# A nanobody interface on a Bacteroidota RidA family protein

This site asks a binder to cover hydrophobic side chains while accommodating the charges and backbone groups around them. The target, a RidA family protein from Bacteroidota, presents a helical patch of valine, tryptophan and leucine beside loops that mix acidic, basic and nonpolar residues. All structures and binding outcomes described here are computed, not measured.

Target sequence: MRQNYSSGTVWENTLGYSRCVRVGNFIKVSGTTAVNEKGEITGDTVYEQCHIIFKKIEHALTMAGSSMDHVVSSRIYLTDINGWQEAGKAHAEVFNDVRPAATMVAVSALIDPRMLVEIEVEAFIHY

Starting nanobody (VHH): QVQLQESGGGLVQPGGSLRLSCAASGFTFSDYAMSWVRQAPGEGREWVSVIDDRLNFTYYVDSVKGRFTIARDNVKNTLYLLMDSLKSDDTAVYYCAKVGYFDAPAGSTYWGQGTQVTVSS

Predicted complex (target, then binder):
């Protein structure tokens, strides 16, 4: 029992991906950046971008019938590792009670230089 | 305010050619992927082609490959679609679209008013 959730962008058909995928109680949310509802990259800092991203991830999880409470894994990709404290602060503010398994690393680039951070999560619904 | 204005549609015989244009304003044109989308009567919208200079990327739906060419002029803020070897199946309203990033919300794609292309024998 598998459901693919779409953002409605051309990229999903062009590159063969989904906004998120649910298989039974398991949910994977695709990598998310600080792009707002107008399609603009916003947030001037890693901290600000992380919070924008977490709101978008929460929305995607809700569309899939889940919530941030079900997050079991988070991966944070930074373009500059020196942003780790800002990303860690934002992560703690969102997940201090949920405490998912976490990875934080630097990468050489994200798709646009204005993107300072990209985050992906996995969730598992248990009753 | 994002504005997109398509032109260049018309009536053409099968095998003919058309060049569509889209004048863009209200955003930094070179920062965004741009796309052509078409909608035939009674059908949903179909993504036809995408161009993103920053990724050095172009895409065409299979039905138009080798016949259509997407191009852009970032100085004139203009998107083009060169359509050759037109078929009756290409009849549709063609829309210019400002395309968001991979994880953009659904509502972040902006559309023009469209231009009618009609291919009839």
């Amino acid at each position: 029992m598998r459901q693919n959730y779409s953002s409605g962008t051309v990229w999903e058909n062009t590159l063969g991906y989904s906004r998120c995928v649910r298989v039974g109680n398991f949910i994977k949310v695709s990598g998310t950046t600080a792009v707002n509802e107008k399609g603009e990259i916003t947030g001037d800092t890693v901290y600000e971008q992380c919070h924008i991203i977490f709101k978008k991830i929460e929305h995607a999880l809700t569309m899939a019938g889940s919530s941030m409470d079900h997050v079991v894994s988070s991966r944070i990709y930074l373009t500059d590792i020196n942003g780790w404290q800002e990303a860690g602060k934002a992560h703690a503010e969102v997940f201090n009670d949920v405490r998912p398994a976490a990875t934080m690393v630097a990468v050489s680039a994200l798709i646009d230089p204005r993107m300072l951070v990209e985050i992906e999560v996995e969730a598992f619904i248990h009753y | 305010q994002v504005q997109l204005q398509e032109s260049g549609g018309g009536l053409v015989q099968p095998g003919g050619s058309l060049r569509l244009s889209c004048a863009a304003s209200g955003f930094t044109f070179s920062d965004y992927a741009m796309s052509w989308v078409r909608q035939a009567p009674g059908e949903g919208r179909e993504w036809v082609s995408v161009i993103d200079d920053r990724l050095n990327f172009t895409y065409y739906v299979d039905s138009v490959k080798g016949r259509f060419t997407i191009a852009r002029d970032n100085v004139k803020n203009t998107l083009y679609l060169l359509m050759d070897s037109l078929k009756s199946d290409d009849t549709a309203v063609y829309y210019c679209a400002k395309v968001g990033y991979f994880d953009a919300p659904a509502g972040s794609t902006y559309w023009g008013q469209g231009t009618q292309v009609t291919v009839s024998s």

Numbering runs sequentially along each chain and follows no antibody scheme. Each round makes one mutation in the reference, the best design so far, and is compared with it.

## CDR3 and the CDR2 flank

Round 1 makes the CDR3 mutation F102->Y, and predicted affinity is about the same. The phenylalanine lies against target W11, L15 and I111, with a backbone hydrogen bond to Y17. Tyrosine keeps that bond, trades packing with L15 for Y17, and adds a hydrogen bond to target E118. The new bond may only repay the cost of removing water from the hydroxyl. The starting design remains the reference.

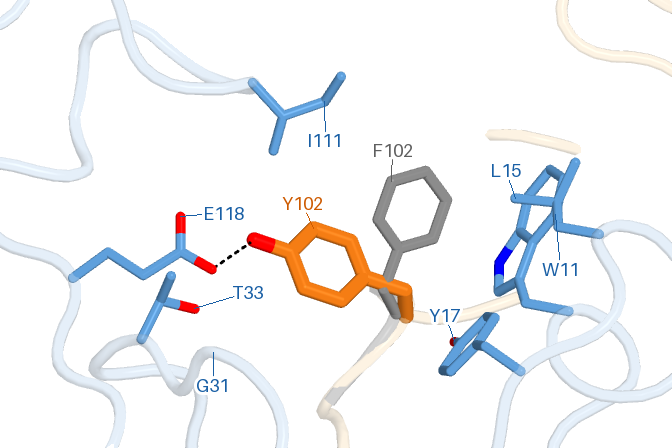
F102->Y near target W11, L15, Y17, I111 and E118, with the old side chain gray, the new one orange and target residues blue. Dashes in these pictures mark polar contacts in a single prediction; the text follows the consensus of the predictions, so the two can differ.

In round 2, D103->L in CDR3 lowers predicted affinity. The aspartate rests on target T32, hydrogen bonds to the side chain and backbone of T33, and forms a salt bridge with K56. Leucine cannot supply this polar chemistry, which may explain the loss, although the mutant is placed too uncertainly for its contacts to be read. D103 stays.

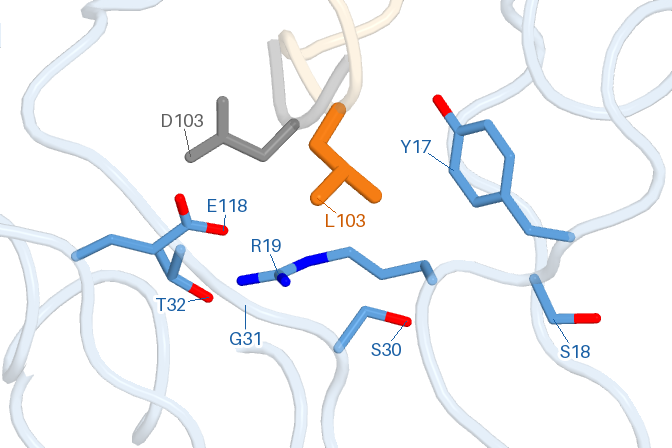
D103->L with target Y17, R19, T32 and E118.

Round 3 tests Y59->N in CDR2, with a negative predicted effect. The tyrosine leans on T14 in the target helix. The shorter, more polar asparagine may fail to cover that surface, but no reliable bound arrangement emerges to confirm this. The mutation is dropped.

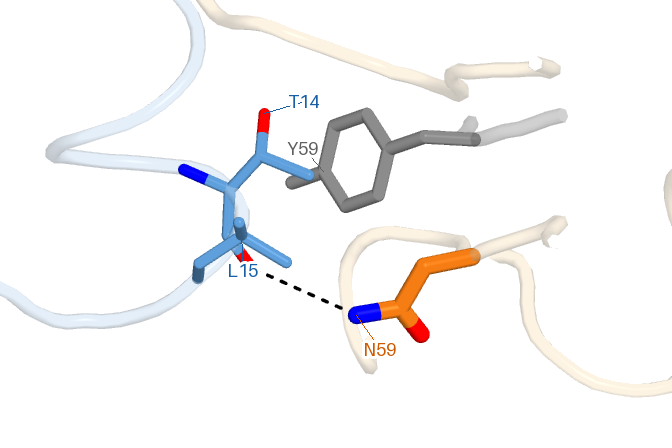
Y59->N beside target T14 and L15.

The neighboring mutation T58->I, in round 4, leaves predicted affinity essentially unchanged. Neither side chain touches the target consistently. Elsewhere, binder A106 gains contact with target G8, without evident benefit, and T58 is retained.

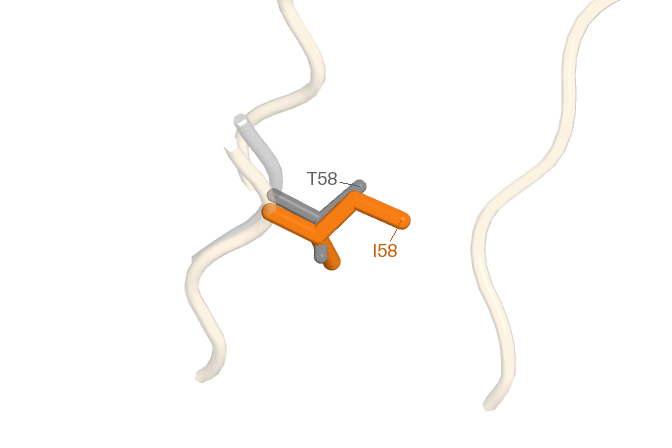
T58->I, with no target residue close enough to be drawn.

## CDR3 between the target helix and loops

Round 5 introduces V99->E, and predicted affinity is higher. Valine contacts target V10 and W11, whereas glutamate contacts only V10. Farther along CDR3, P105 gains contact with target V35 and S108 loses contact with target K38. The glutamate forms no salt bridge with the target, and these contacts do not clearly explain the gain. E99 enters the reference.

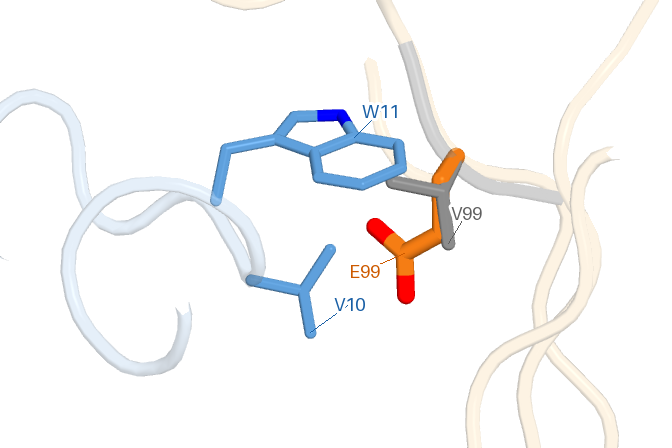
V99->E next to target V10 and W11.

With Y101->H in round 6, predicted affinity is much higher. The tyrosine sits among target V35, I41, D112 and M115 and hydrogen bonds to D112. Histidine keeps V35 and I41, gives up D112 and M115, and meets E40, while its backbone hydrogen bonds to the backbone of target G39. The smaller ring plausibly lets CDR3 settle closer to this target loop.

The change also spreads across the interface. Binder framework residue W47 reaches target T9 and N13, and binder D52 takes over from V50 against target W11. Binder F102 loses its backbone bond to target Y17, and D103 loses its packing against target T33. The benefit may therefore reflect a broader reseating of the nanobody. H101 is carried forward with E99.

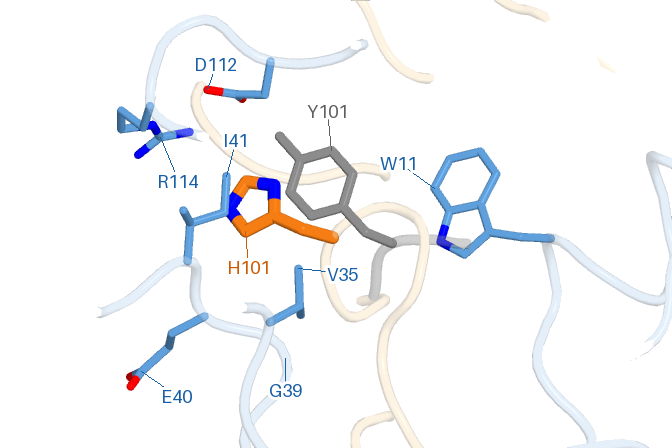
Y101->H among target V35, G39, E40, I41 and D112.

In round 7, the predicted effect of P105->D is neutral. Proline lies along target V35, N36 and E37. Aspartate instead hydrogen bonds to target S7 and forms a salt bridge with R19, while binder D103 and A106 gain backbone bonds to R19 and S7, respectively. Lost packing, desolvation and a more flexible loop may offset these polar gains. The reference keeps P105.

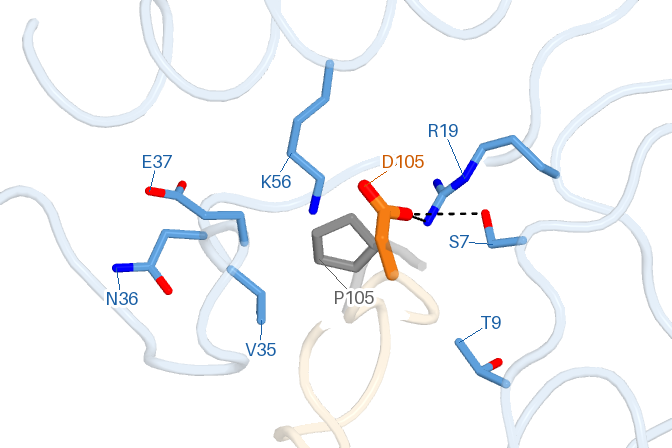
P105->D with target S7, R19, V35, N36 and E37.

Round 8 makes H101->D, and the predicted effect is strongly negative. Aspartate touches target V35 and M115 but lacks the histidine's contacts with E40 and I41 and its backbone bond to G39. It also sits near the like charge of target D112. Nearby, binder F102 regains its backbone bond to target Y17, but D103 loses a salt bridge that it makes with target R19 in the reference. Repulsion and the loss of ring packing are likely causes of the decline, and H101 stays.

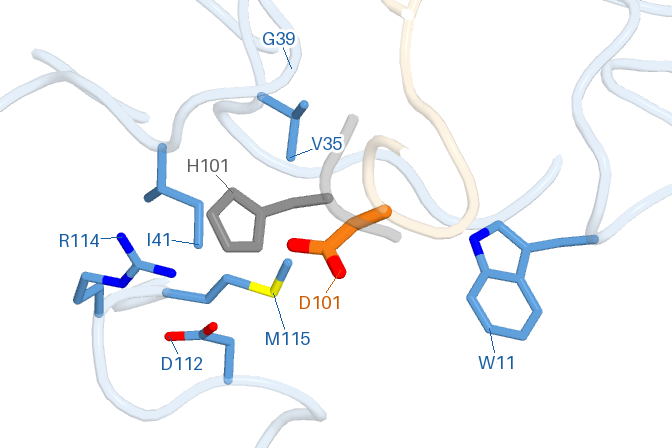
H101->D near target V35, G39, I41, D112 and M115.

## Charged contacts and the rim

Predicted affinity is lower after D31->S, the CDR1 mutation of round 9. Aspartate forms a salt bridge with target R114, while the short, neutral serine finds no lasting partner. No other contact changes, which suggests that the charge pair itself contributes. D31 is kept.

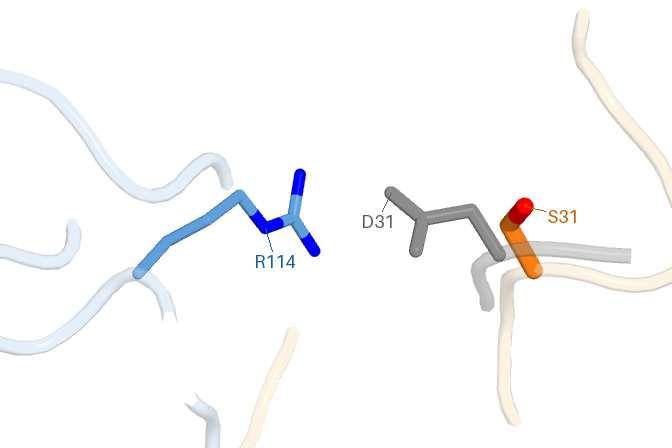
D31->S beside target R114.

Round 10 tests D103->W in CDR3 and gives much lower predicted affinity. In the reference, this aspartate pairs with target R19 and K56, rests on T32 and hydrogen bonds to T33. Tryptophan replaces that network with packing against Y17 and a backbone bond to R19. Together with the leucine result, this suggests that the site needs a compact, charged hydrogen-bond acceptor, for which hydrophobic surface is a poor substitute. The reference is unchanged.

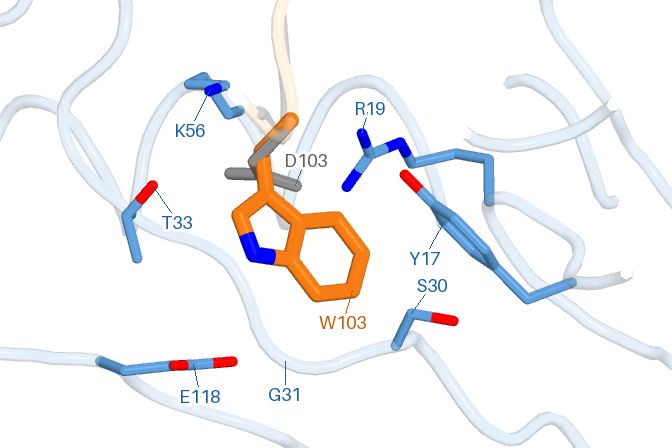
D103->W among target Y17, R19, T33 and K56.

P105->T, in round 11, makes no appreciable difference to predicted affinity. Where proline rests against target V35, N36 and E37, threonine only grazes S7, T9, N36, E37 and K56. Binder A106 also loses contact with target S7. Since aspartate and threonine are both tolerated, the proline's packing seems to contribute little. P105 remains in place.

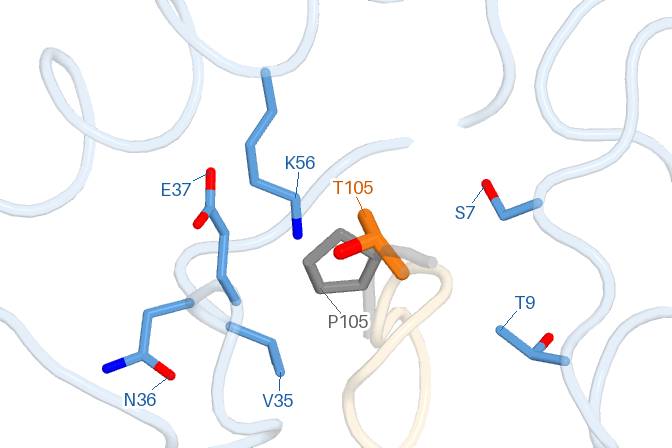
P105->T with target S7, T9, V35, N36, E37 and K56.

In round 12, Y59->V in CDR2 has a negative predicted effect. Valine scarcely reaches target T14, which the tyrosine covers. Binder W47 picks up T14 but gives up target T9 and N13. Asparagine and valine differ in polarity yet both fare worse than tyrosine, so the reach and broad face of the ring probably matter here. Y59 is retained.

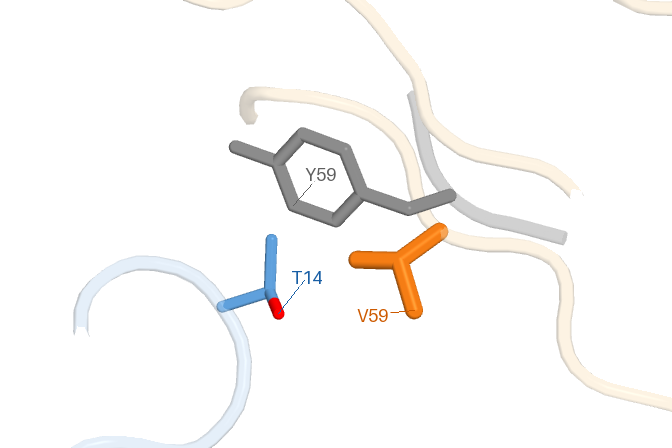
Y59->V next to target T14.

## The helical patch and its surroundings

Round 13 makes E99->D in CDR3, and predicted affinity is far lower. Both acids contact target V10, so the visible differences lie elsewhere. Binder H101 loses its backbone bond to target G39 and its contact with E40, and now touches M115. Binder F102 regains its backbone bond to target Y17, D103 again lies against target T33, and W47 loses target T9.

This pattern resembles the arrangement before round 6. Shortening the side chain by one methylene appears to undo the seating of CDR3, so negative charge alone does not account for the value of glutamate. E99 stays.

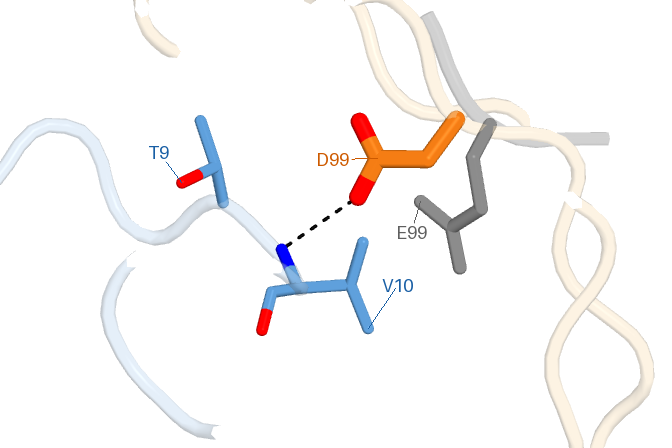
E99->D beside target T9 and V10.

The predicted effect of F102->M, in round 14, is positive. Phenylalanine contacts target W11, L15, Y17 and I111, and methionine keeps all but Y17. Binder P105 loses contact with target V35, and the contact between binder S108 and target K38, which comes and goes between models, also drops out. No added contact explains the gain, though a flexible nonpolar chain may fit this hydrophobic pocket with less strain than either aromatic ring. M102 joins the reference.

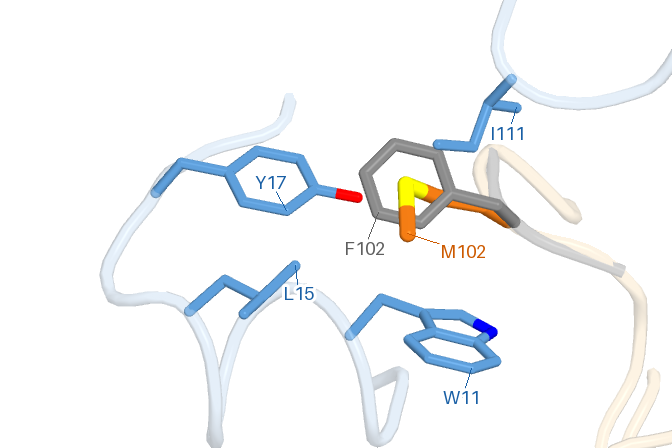
F102->M among target W11, L15, Y17 and I111.

Round 15 tests T58->L in CDR2, and predicted affinity holds level. Like threonine and isoleucine, leucine makes no persistent contact with the target, consistent with a side chain that lies outside the interface. The mutation is not adopted.

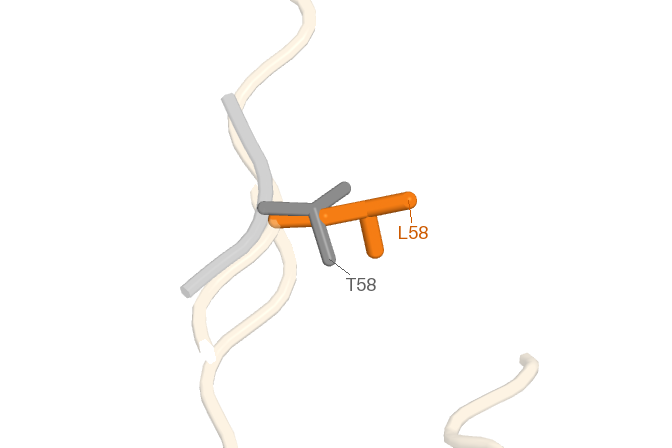
T58->L, with no target residue near enough to show.

## The whole interface

The best design overall is the reference from round 14, which combines V99->E, Y101->H and F102->M, all in CDR3. Its predicted affinity is much higher than that of the starting nanobody, and its interface is modelled with confidence.

Final nanobody: QVQLQESGGGLVQPGGSLRLSCAASGFTFSDYAMSWVRQAPGEGREWVSVIDDRLNFTYYVDSVKGRFTIARDNVKNTLYLLMDSLKSDDTAVYYCAKEGHMDAPAGSTYWGQGTQVTVSS

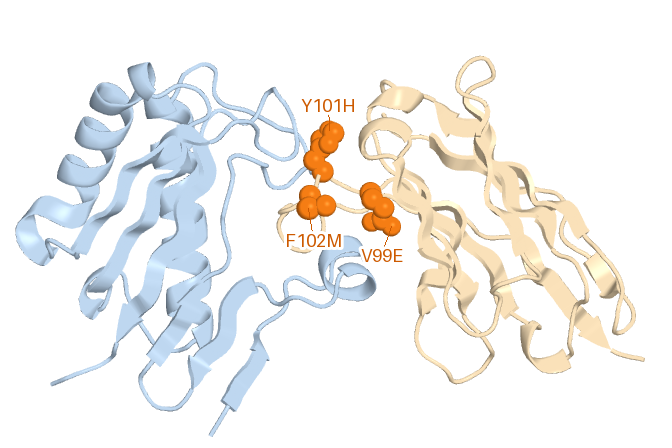
The final complex, with the target pale blue, the binder pale orange and the side chains changed by V99->E, Y101->H and F102->M as orange spheres.

The predictions favor a binder that covers the target's hydrophobic helix and anchors CDR3 in the adjoining loops. Binder position 102 suits a flexible nonpolar side chain against target W11, L15 and I111, with methionine preferred to phenylalanine or tyrosine. Position 101 suits histidine, a compact ring that meets target V35 and I41 while allowing a backbone bond to G39. Position 99 favors glutamate over valine or aspartate, apparently through its influence on the rest of the loop.

Around this core, the predictions favor aspartate at binder position 103 for target R19, T33 and K56, an acid at position 31 for target R114, and tyrosine at position 59 over target T14. Binder W47, L55 and F57 also cover the helix, although no round tests them. Positions 58 and 105 tolerate the replacements tried but gain nothing from them.

The changes to avoid are hydrophobic residues at 103, an acid at 101 near target D112, smaller side chains at 59, a shorter acid at 99 and loss of the charge at 31. Extra hydrogen bonds or salt bridges do not by themselves raise predicted affinity, so each side chain is best judged by how the whole loop sits around it.